# An antibody Fv against an Spx/MgsR family transcriptional regulator

The surface covered by the binder consisted of two helical stretches and their adjoining loops on a transcriptional regulator of the Spx/MgsR family. It mixed acidic side chains with lysines, leucines and exposed backbone.

Target sequence: MIKVYGITTCGSVKKALSFFKAKVIPYSFVDLKTTQISEETLEEWLSKQPLLRLFNTKGTKFKTLNLSKELSDEAKKEWLLKEQLLFKRPIVECEDGALLVGFDEELYLRTFSS

Starting Fv: VH: QVQLQQSDAELVKPGASVKISCKASGYTFPNLSIHWVKQKPEQGLEWIGYIYPYWGETKYNEKFKGKATLTADKSSSTAYMQLNSLTSEDSAVYFCKMSKLHYWGQGTTLTVSS VL: DIVMTQSQKFMSTSLGNRVSVTCKASQNVMNFLAWFQQKPGQSPKTLIYSATKRHSGVPDRFTGSGSGTDFTLTINNVQSEDLAEYFCQQSFLSPHTFGGGTKLEIK

The predicted pose of the binder on its target:
Amino acid sequence: MIKVYGITTCGSVKKALSFFKAKVIPYSFVDLKTTQISEETLEEWLSKQPLLRLFNTKGTKFKTLNLSKELSDEAKKEWLLKEQLLFKRPIVECEDGALLVGFDEELYLRTFSS
Amino acid sequence: QVQLQQSDAELVKPGASVKISCKASGYTFPNLSIHWVKQKPEQGLEWIGYIYPYWGETKYNEKFKGKATLTADKSSSTAYMQLNSLTSEDSAVYFCKMSKLHYWGQGTTLTVSS
Amino acid sequence: DIVMTQSQKFMSTSLGNRVSVTCKASQNVMNFLAWFQQKPGQSPKTLIYSATKRHSGVPDRFTGSGSGTDFTLTINNVQSEDLAEYFCQQSFLSPHTFGGGTKLEIK
């Protein structure tokens, strides 16, 4: 089962969900506002994507928390577990174990076309 | 067993460049970074920056931008630091260090002498 | 840059004593602090990470305490092999800065 992590008000998340619905691809949605990601899950994601791609420095939460771009990677990991809206969205766990970050229609077409 | 093995001591002339290596024994994990540290007897320890050998991503101390260039070869689990436009101020012992497992390399002594 | 200050450059002690090495950060670094031991002619060895966590193989007579801006490395029952230089380092913000070091000597 494909899992899509994000928030429903995010434009990129809406595009990803619309893609799966239009292609009739089954998925489950995980709402980052209400579901806490474990440290084990974060470490599994980091085995598949660099932290730079997972941590959103351009979003509203980063700005409202007044965080520094000079935060160490260890500090960024702790912030992600504390404030999950700091994740770039959506995060997509594919059935083959791949992890996609953000919405990219060309990449989604290559990944989910049979 | 993971170990960090650094290249041999270097004696170079001012204005030259040098490339110091740091080889990890075993596999390089995707979320593992290699940090570089300079030590001079009277100036103590200075953090230069890091590289993730698997993804090639780097972060630099602003003081060392233009002086140091960090690269890696993930197939050989080797990180490299190139130092350019050498002066006597660059004479020091240089260490590599793993971010996660907290092991240090044995150090590489650089002597810049005319 | 965050300045890390080890106010004691030298400390003298006798075998079996307790000593405390202090480190002060110029701003809050939370628990992102490490302690290293360096003996002459050797690379540093990690003693403590995350302010209080002992690295693998480090004797339990070494303890780290503190958070935020004030940190202490305590060495109980000082042994002859503990005679070294001790450094703190913050890894909260880039650049990751070191203290100036504290040399532990016998009186």

All structures and changes in binding described here were computed, and none was measured. The prefixes H: and L: mark the binder's heavy and light chains, each numbered sequentially; unprefixed residues belong to the target. Each step was made on the template, meaning the best design so far, and compared with it.

## H:p.Asn31Thr, L:p.Asn31Gly and L:p.Ser94Ile

With H:p.Asn31Thr, L:p.Asn31Gly and L:p.Ser94Ile introduced, predicted affinity fell sharply. In the template, H:Asn31 in CDR-H1 hydrogen-bonded to Glu43 and rested against Leu46, L:Asn31 grazed Glu78, and L:Ser94 in CDR-L3 paired its backbone with that of Glu70. The shorter threonine may have missed Glu43, but the variant could not be placed reliably on the target.

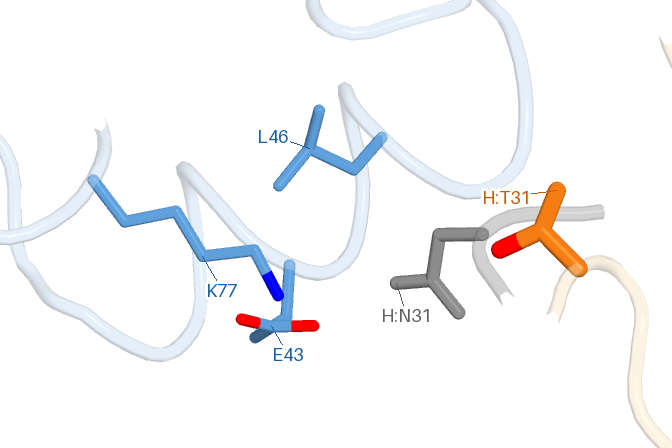
H:p.Asn31Thr, laid onto the template's pose near Glu43, Leu46 and Lys77, with the old side chain gray, the new one orange and target residues blue. Dashes in these pictures mark polar contacts in a single prediction; the text goes by what most predictions agree on, which may be fewer bonds.

## H:p.Asn31Phe, H:p.Trp55Tyr and L:p.Ser94Leu

Adding H:p.Asn31Phe, H:p.Trp55Tyr and L:p.Ser94Leu was expected to make binding much weaker. No dependable pose emerged. Phenylalanine could not supply the hydrogen bond to Glu43, and tyrosine offered a smaller ring than H:Trp55 had laid across Lys48, Gln49 and Pro50. Either change, or the leucine, may have mattered.

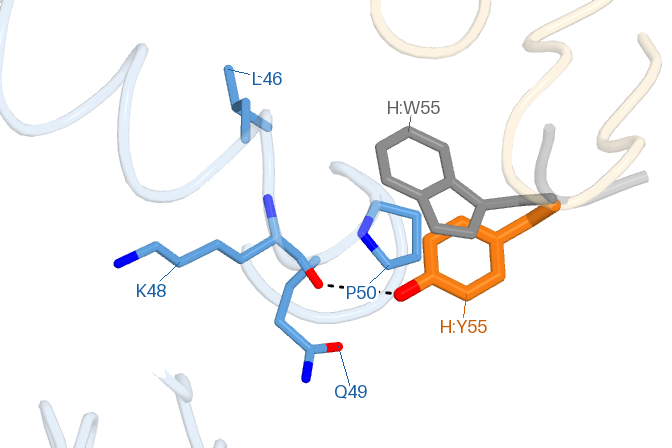
H:p.Trp55Tyr with Leu46, Lys48, Gln49 and Pro50.

## L:p.Phe32Leu and L:p.Phe92Leu

The predicted effect of L:p.Phe32Leu and L:p.Phe92Leu was that binding stayed about the same. L:Leu32 still lay against Glu74 and Ala75 but no longer reached Glu78. L:Leu92 gave up Ala75 while keeping Leu71 and its backbone bonding to Ser72. Neither ring seemed essential, and the template was retained.

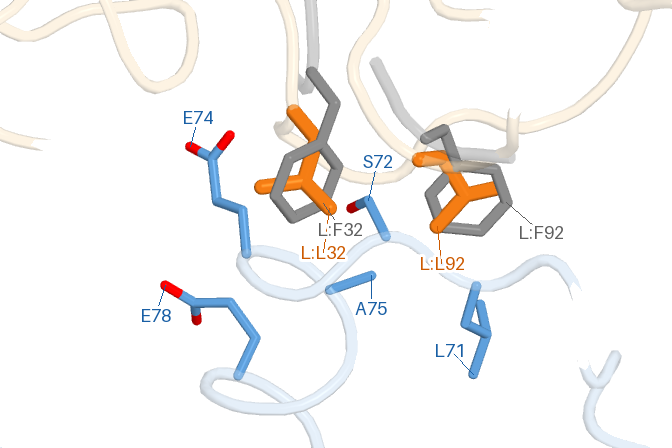
L:p.Phe92Leu and L:p.Phe32Leu with Leu71, Ser72, Glu74, Ala75 and Glu78.

## L:p.Asn31Thr, L:p.Phe92Ile and L:p.Ser94Phe

After L:p.Asn31Thr, L:p.Phe92Ile and L:p.Ser94Phe, modelled affinity stood far below the template's. Positions L:92 and L:94 had held the target's Glu70–Ser72 loop through backbone hydrogen bonds. Reshaping both side chains may have disturbed that pairing, though the complex was too uncertain to tell.

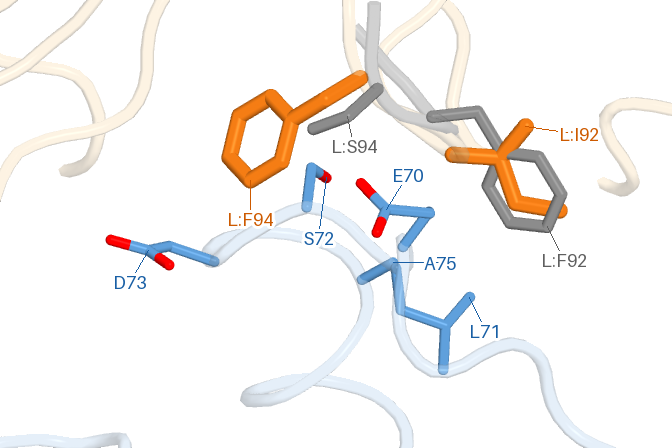
L:p.Phe92Ile and L:p.Ser94Phe beside Glu70 through Asp73 and Ala75.

## H:p.Tyr52Asn and L:p.Phe32Asn

The variant carrying H:p.Tyr52Asn and L:p.Phe32Asn was predicted to bind far less tightly. It had no convincing pose. H:Tyr52 in CDR-H2 had both touched and hydrogen-bonded to Asp73, while L:Phe32 had covered the adjacent helix surface. Small amides probably lacked the reach and nonpolar area of these rings.

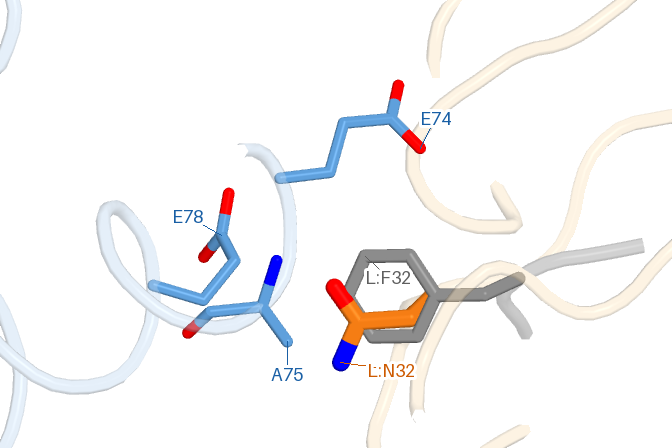
L:p.Phe32Asn with Glu74, Ala75 and Glu78.

## H:p.Lys59Tyr and L:p.Phe32Lys

H:p.Lys59Tyr and L:p.Phe32Lys were predicted to reduce affinity greatly. Tyrosine removed the charge behind the H:Lys59 salt bridge to Glu70. A lysine at L:32 might have complemented Glu74 and Glu78, but it apparently did not offset the lost charge and ring, and no trustworthy complex was obtained.

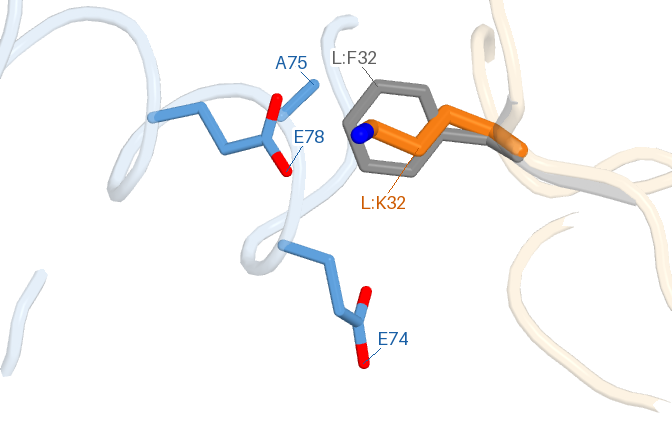
L:p.Phe32Lys, laid onto the template's pose near Glu74, Ala75 and Glu78.

## H:p.Glu57Thr and L:p.His96Gln

With H:p.Glu57Thr and L:p.His96Gln in place, computed affinity dropped steeply. H:Glu57 had leaned on Leu52, and L:His96 had only brushed Ser72. These modest contacts did not explain why the variant lacked a credible binding mode.

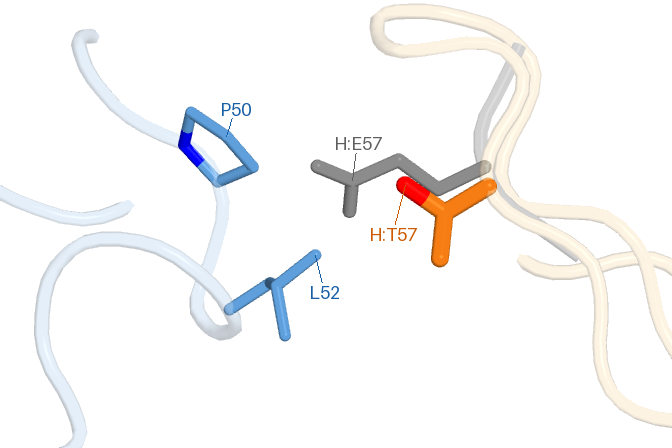
H:p.Glu57Thr, laid onto the template's pose near Pro50 and Leu52.

## L:p.Phe92Leu and L:p.Ser94Asn

Adding L:p.Phe92Leu and L:p.Ser94Asn was expected to make binding tighter. L:Leu92 again lost Ala75 but kept Leu71 and Ser72, and L:Asn94 preserved the backbone bond to Glu70. Elsewhere, H:Asn31 gained a hydrogen bond to Lys77, so a subtle resettling of the interface may have helped. Both replacements entered the template.

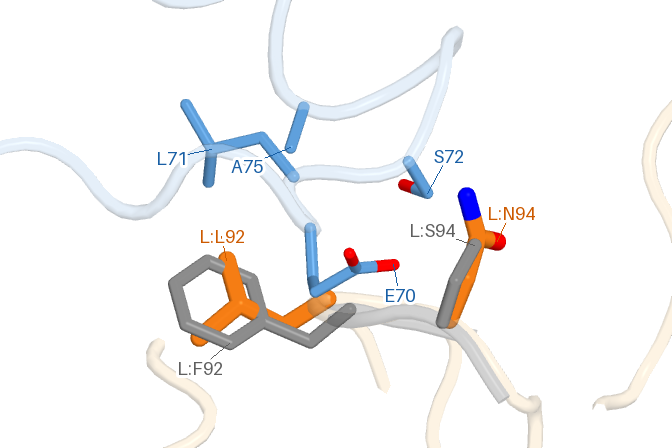
L:p.Phe92Leu and L:p.Ser94Asn with Glu70, Leu71, Ser72 and Ala75.

## L:p.Leu93Thr and L:p.Asn94His

The effect of L:p.Leu93Thr and L:p.Asn94His was predicted to be much weaker binding. L:Leu93 had made a hydrophobic contact with Leu71, next to the bond between L:Asn94 and Glu70. The smaller, more polar threonine may have covered Leu71 poorly, but the pose was unresolved.

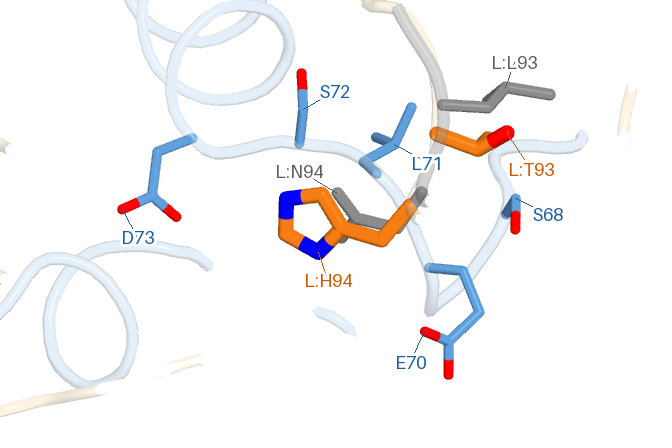
L:p.Leu93Thr and L:p.Asn94His beside Ser68 and Glu70 through Asp73.

## H:p.Pro30Leu and L:p.Ser91Tyr

H:p.Pro30Leu and L:p.Ser91Tyr left predicted affinity greatly diminished. L:Tyr91 kept the backbone bond to Ser72, settled against Glu74 and hydrogen-bonded to Glu78. However, H:Leu30 lost proline's contact with Ser47, and H:Asn31 released Lys77. Loss of proline's rigidity in CDR-H1 may have outweighed the new contacts, although a cost from the tyrosine could not be excluded.

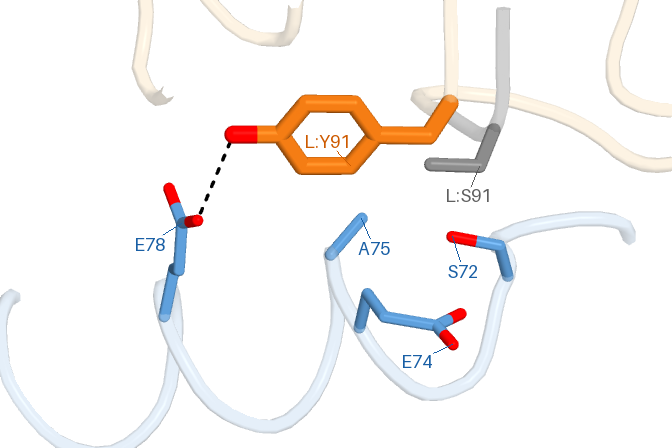
L:p.Ser91Tyr with Ser72, Glu74, Ala75 and Glu78.

## L:p.Leu93Ile and L:p.Asn94His

The variant carrying L:p.Leu93Ile and L:p.Asn94His was modelled as binding far less tightly. Isoleucine preserved a hydrophobic partner for Leu71, yet the pose was again indeterminate. Both variants at L:93 combined a β-branched side chain with L:His94, so either feature could have disrupted the pairing near Glu70.

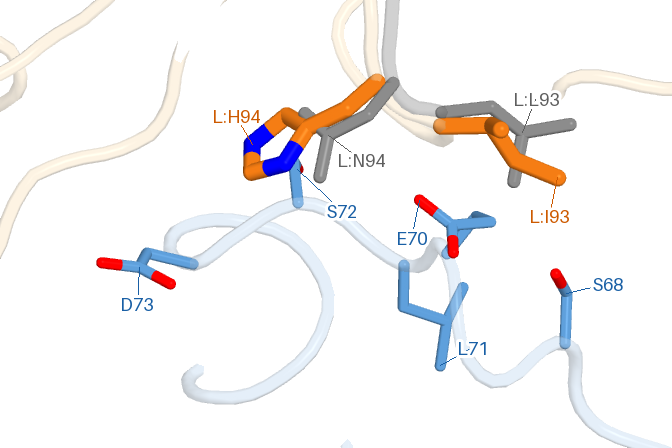
L:p.Leu93Ile and L:p.Asn94His beside Ser68 and Glu70 through Asp73.

## H:p.Glu57Ile, L:p.Ser91Arg and L:p.Asn94Tyr

H:p.Glu57Ile, L:p.Ser91Arg and L:p.Asn94Tyr were predicted to enhance affinity. In this template H:Glu57 had sat near the like charge of Asp73; isoleucine removed that charge and nestled against Pro50 and Leu52. L:Arg91 kept the Ser72 bond and added a salt bridge to Glu74. L:Tyr94 retained Glu70, lay along Leu71 and Ser72, and hydrogen-bonded to the Asp73 backbone. Each plausibly contributed, and all three were carried forward.

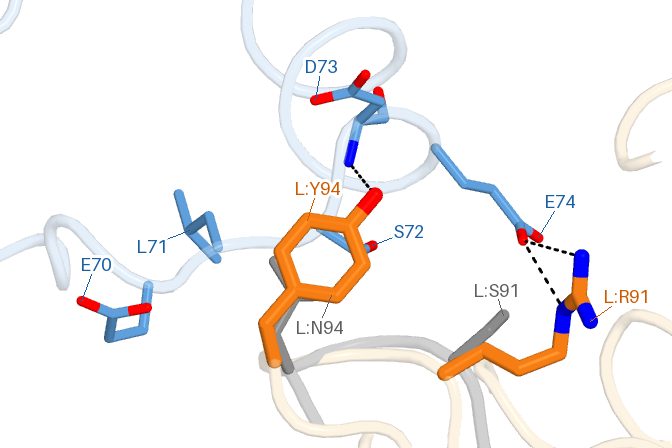
L:p.Asn94Tyr and L:p.Ser91Arg beside Glu70 through Glu74.

## H:p.Asn31Tyr and H:p.Ser33Glu

With H:p.Asn31Tyr and H:p.Ser33Glu introduced, predicted affinity fell. H:Tyr31 exchanged the Glu43 hydrogen bond and the Leu46 contact for contact with Ser47. H:Ser33 had had no stable partner, and the glutamate just reached Asp73, where its negative charge was probably unwelcome.

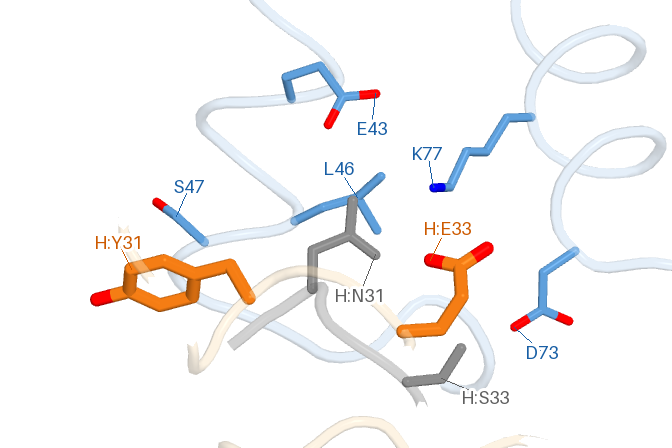
H:p.Asn31Tyr and H:p.Ser33Glu with Glu43, Leu46, Ser47, Asp73 and Lys77.

## H:p.Asn31Tyr and L:p.Tyr94Asn

Adding H:p.Asn31Tyr and L:p.Tyr94Asn was expected to weaken binding greatly. H:Tyr31 again abandoned Glu43 and Leu46 for Ser47. L:Asn94 kept Glu70 and Ser72 but lost Leu71 and Asp73, while L:Arg91 drew against Glu74. The recurring loss of the Glu43 bond suggested a cost at H:31.

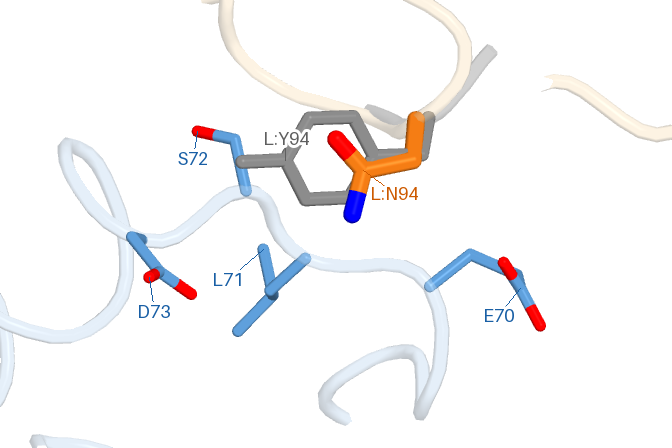
L:p.Tyr94Asn beside Glu70 through Asp73.

## H:p.Phe29Lys and L:p.Tyr94Asn

The effect of H:p.Phe29Lys and L:p.Tyr94Asn was computed to be stronger binding. L:Asn94 shed the same contacts as before, and neither residue at H:29 engaged the target consistently, so contacts did not explain the gain. Lysine may have acted through loop shape or overall charge. The result also pointed to H:Tyr31 as the previous step's liability. Both replacements joined the template.

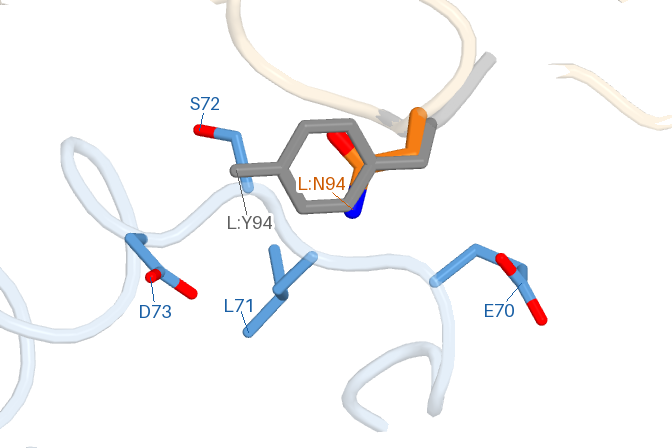
L:p.Tyr94Asn with Glu70, Leu71, Ser72 and Asp73.

## H:p.Tyr50Leu and H:p.Tyr52Leu

After H:p.Tyr50Leu and H:p.Tyr52Leu, modelled affinity was lower than the template's. Both tyrosines had hydrogen-bonded to Asp73, which leucine side chains could not do. H:Leu50 lost steady contact and H:Leu52 only skimmed Asp73. Although L:Arg91 moved against Glu74, H:Lys59 left Glu70 and approached the like-charged Lys76, suggesting that the tyrosines also helped position CDR-H2.

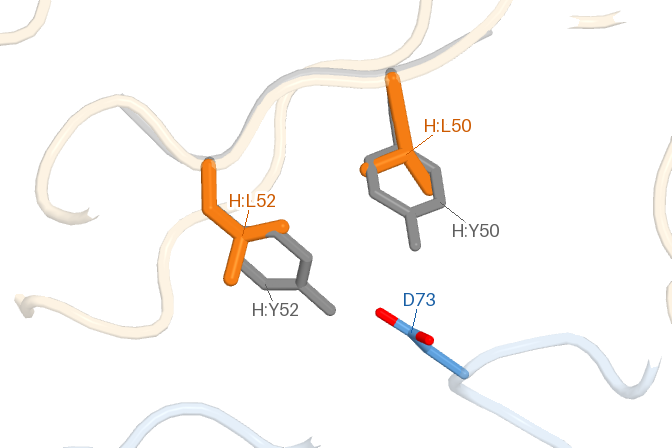
H:p.Tyr52Leu and H:p.Tyr50Leu with Asp73.

## L:p.Met30Ile and L:p.Leu92Val

The variant carrying L:p.Met30Ile and L:p.Leu92Val was predicted to bind about as tightly as the template. L:Ile30 lost methionine's glancing contacts with Trp79 and Lys82. L:Val92 gave up Leu71 and part of the bonding to Ser72 but kept the backbone pairing, and L:Arg91 gained packing against Glu74. The lost contacts seemed dispensable, and the template remained unchanged.

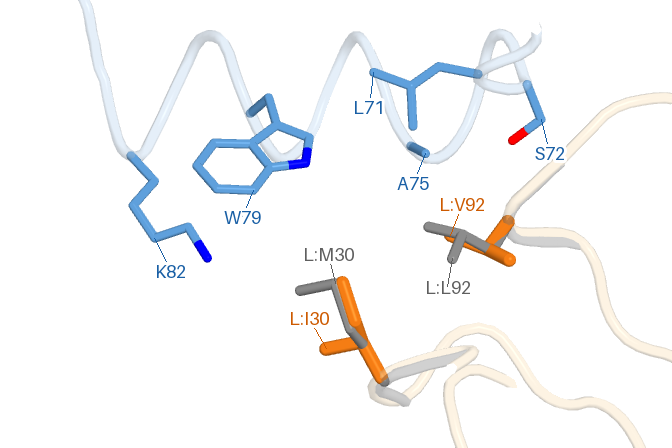
L:p.Leu92Val and L:p.Met30Ile with Leu71, Ser72, Ala75, Trp79 and Lys82.

## The resulting design and the target's preferences

The best design carried H:p.Phe29Lys, H:p.Glu57Ile, L:p.Ser91Arg, L:p.Phe92Leu and L:p.Ser94Asn. It had a confidently modelled interface and was predicted to bind far better than the starting Fv.

Final Fv: VH: QVQLQQSDAELVKPGASVKISCKASGYTKPNLSIHWVKQKPEQGLEWIGYIYPYWGITKYNEKFKGKATLTADKSSSTAYMQLNSLTSEDSAVYFCKMSKLHYWGQGTTLTVSS VL: DIVMTQSQKFMSTSLGNRVSVTCKASQNVMNFLAWFQQKPGQSPKTLIYSATKRHSGVPDRFTGSGSGTDFTLTINNVQSEDLAEYFCQQRLLNPHTFGGGTKLEIK

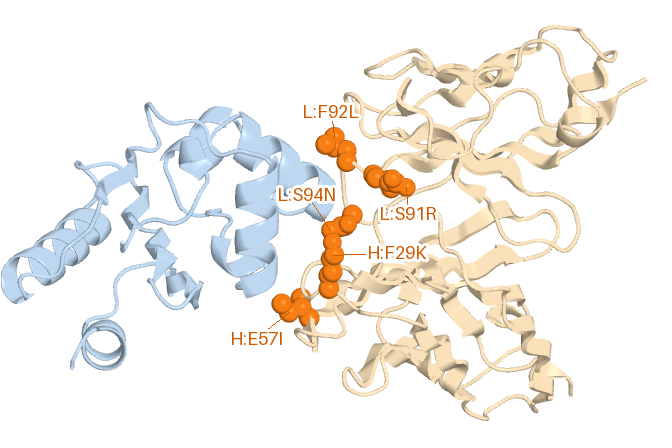
The whole final complex, with the target pale blue, the binder pale orange and side chains that differ from the start as orange spheres.

The predictions favored complementary partners for the target's acids: H:Asn31 and H:Lys100 for Glu43, H:Lys59 for Glu70, the hydroxyls of H:Tyr50 and H:Tyr52 for Asp73, and L:Arg91 for Glu74. They also favored nonpolar cover, with H:Pro30 at Ser47, H:Trp55 and H:Ile57 around Pro50, L:Leu93 at Leu71, and phenylalanine or leucine at L:32. CDR-L3 held the Glu70–Ser72 loop largely through its backbone, accepting phenylalanine, leucine or valine at L:92 and serine, tyrosine or, in the best design, asparagine at L:94.

Because replacements always came in groups, individual preferences remained inferences. On that basis, the predictions argued against aromatic rings at H:31, acidic side chains near Asp73, polar residues at L:32, β-branching at L:93 combined with histidine at L:94, and removal of H:Pro30, H:Lys59 or the tyrosines that held Asp73.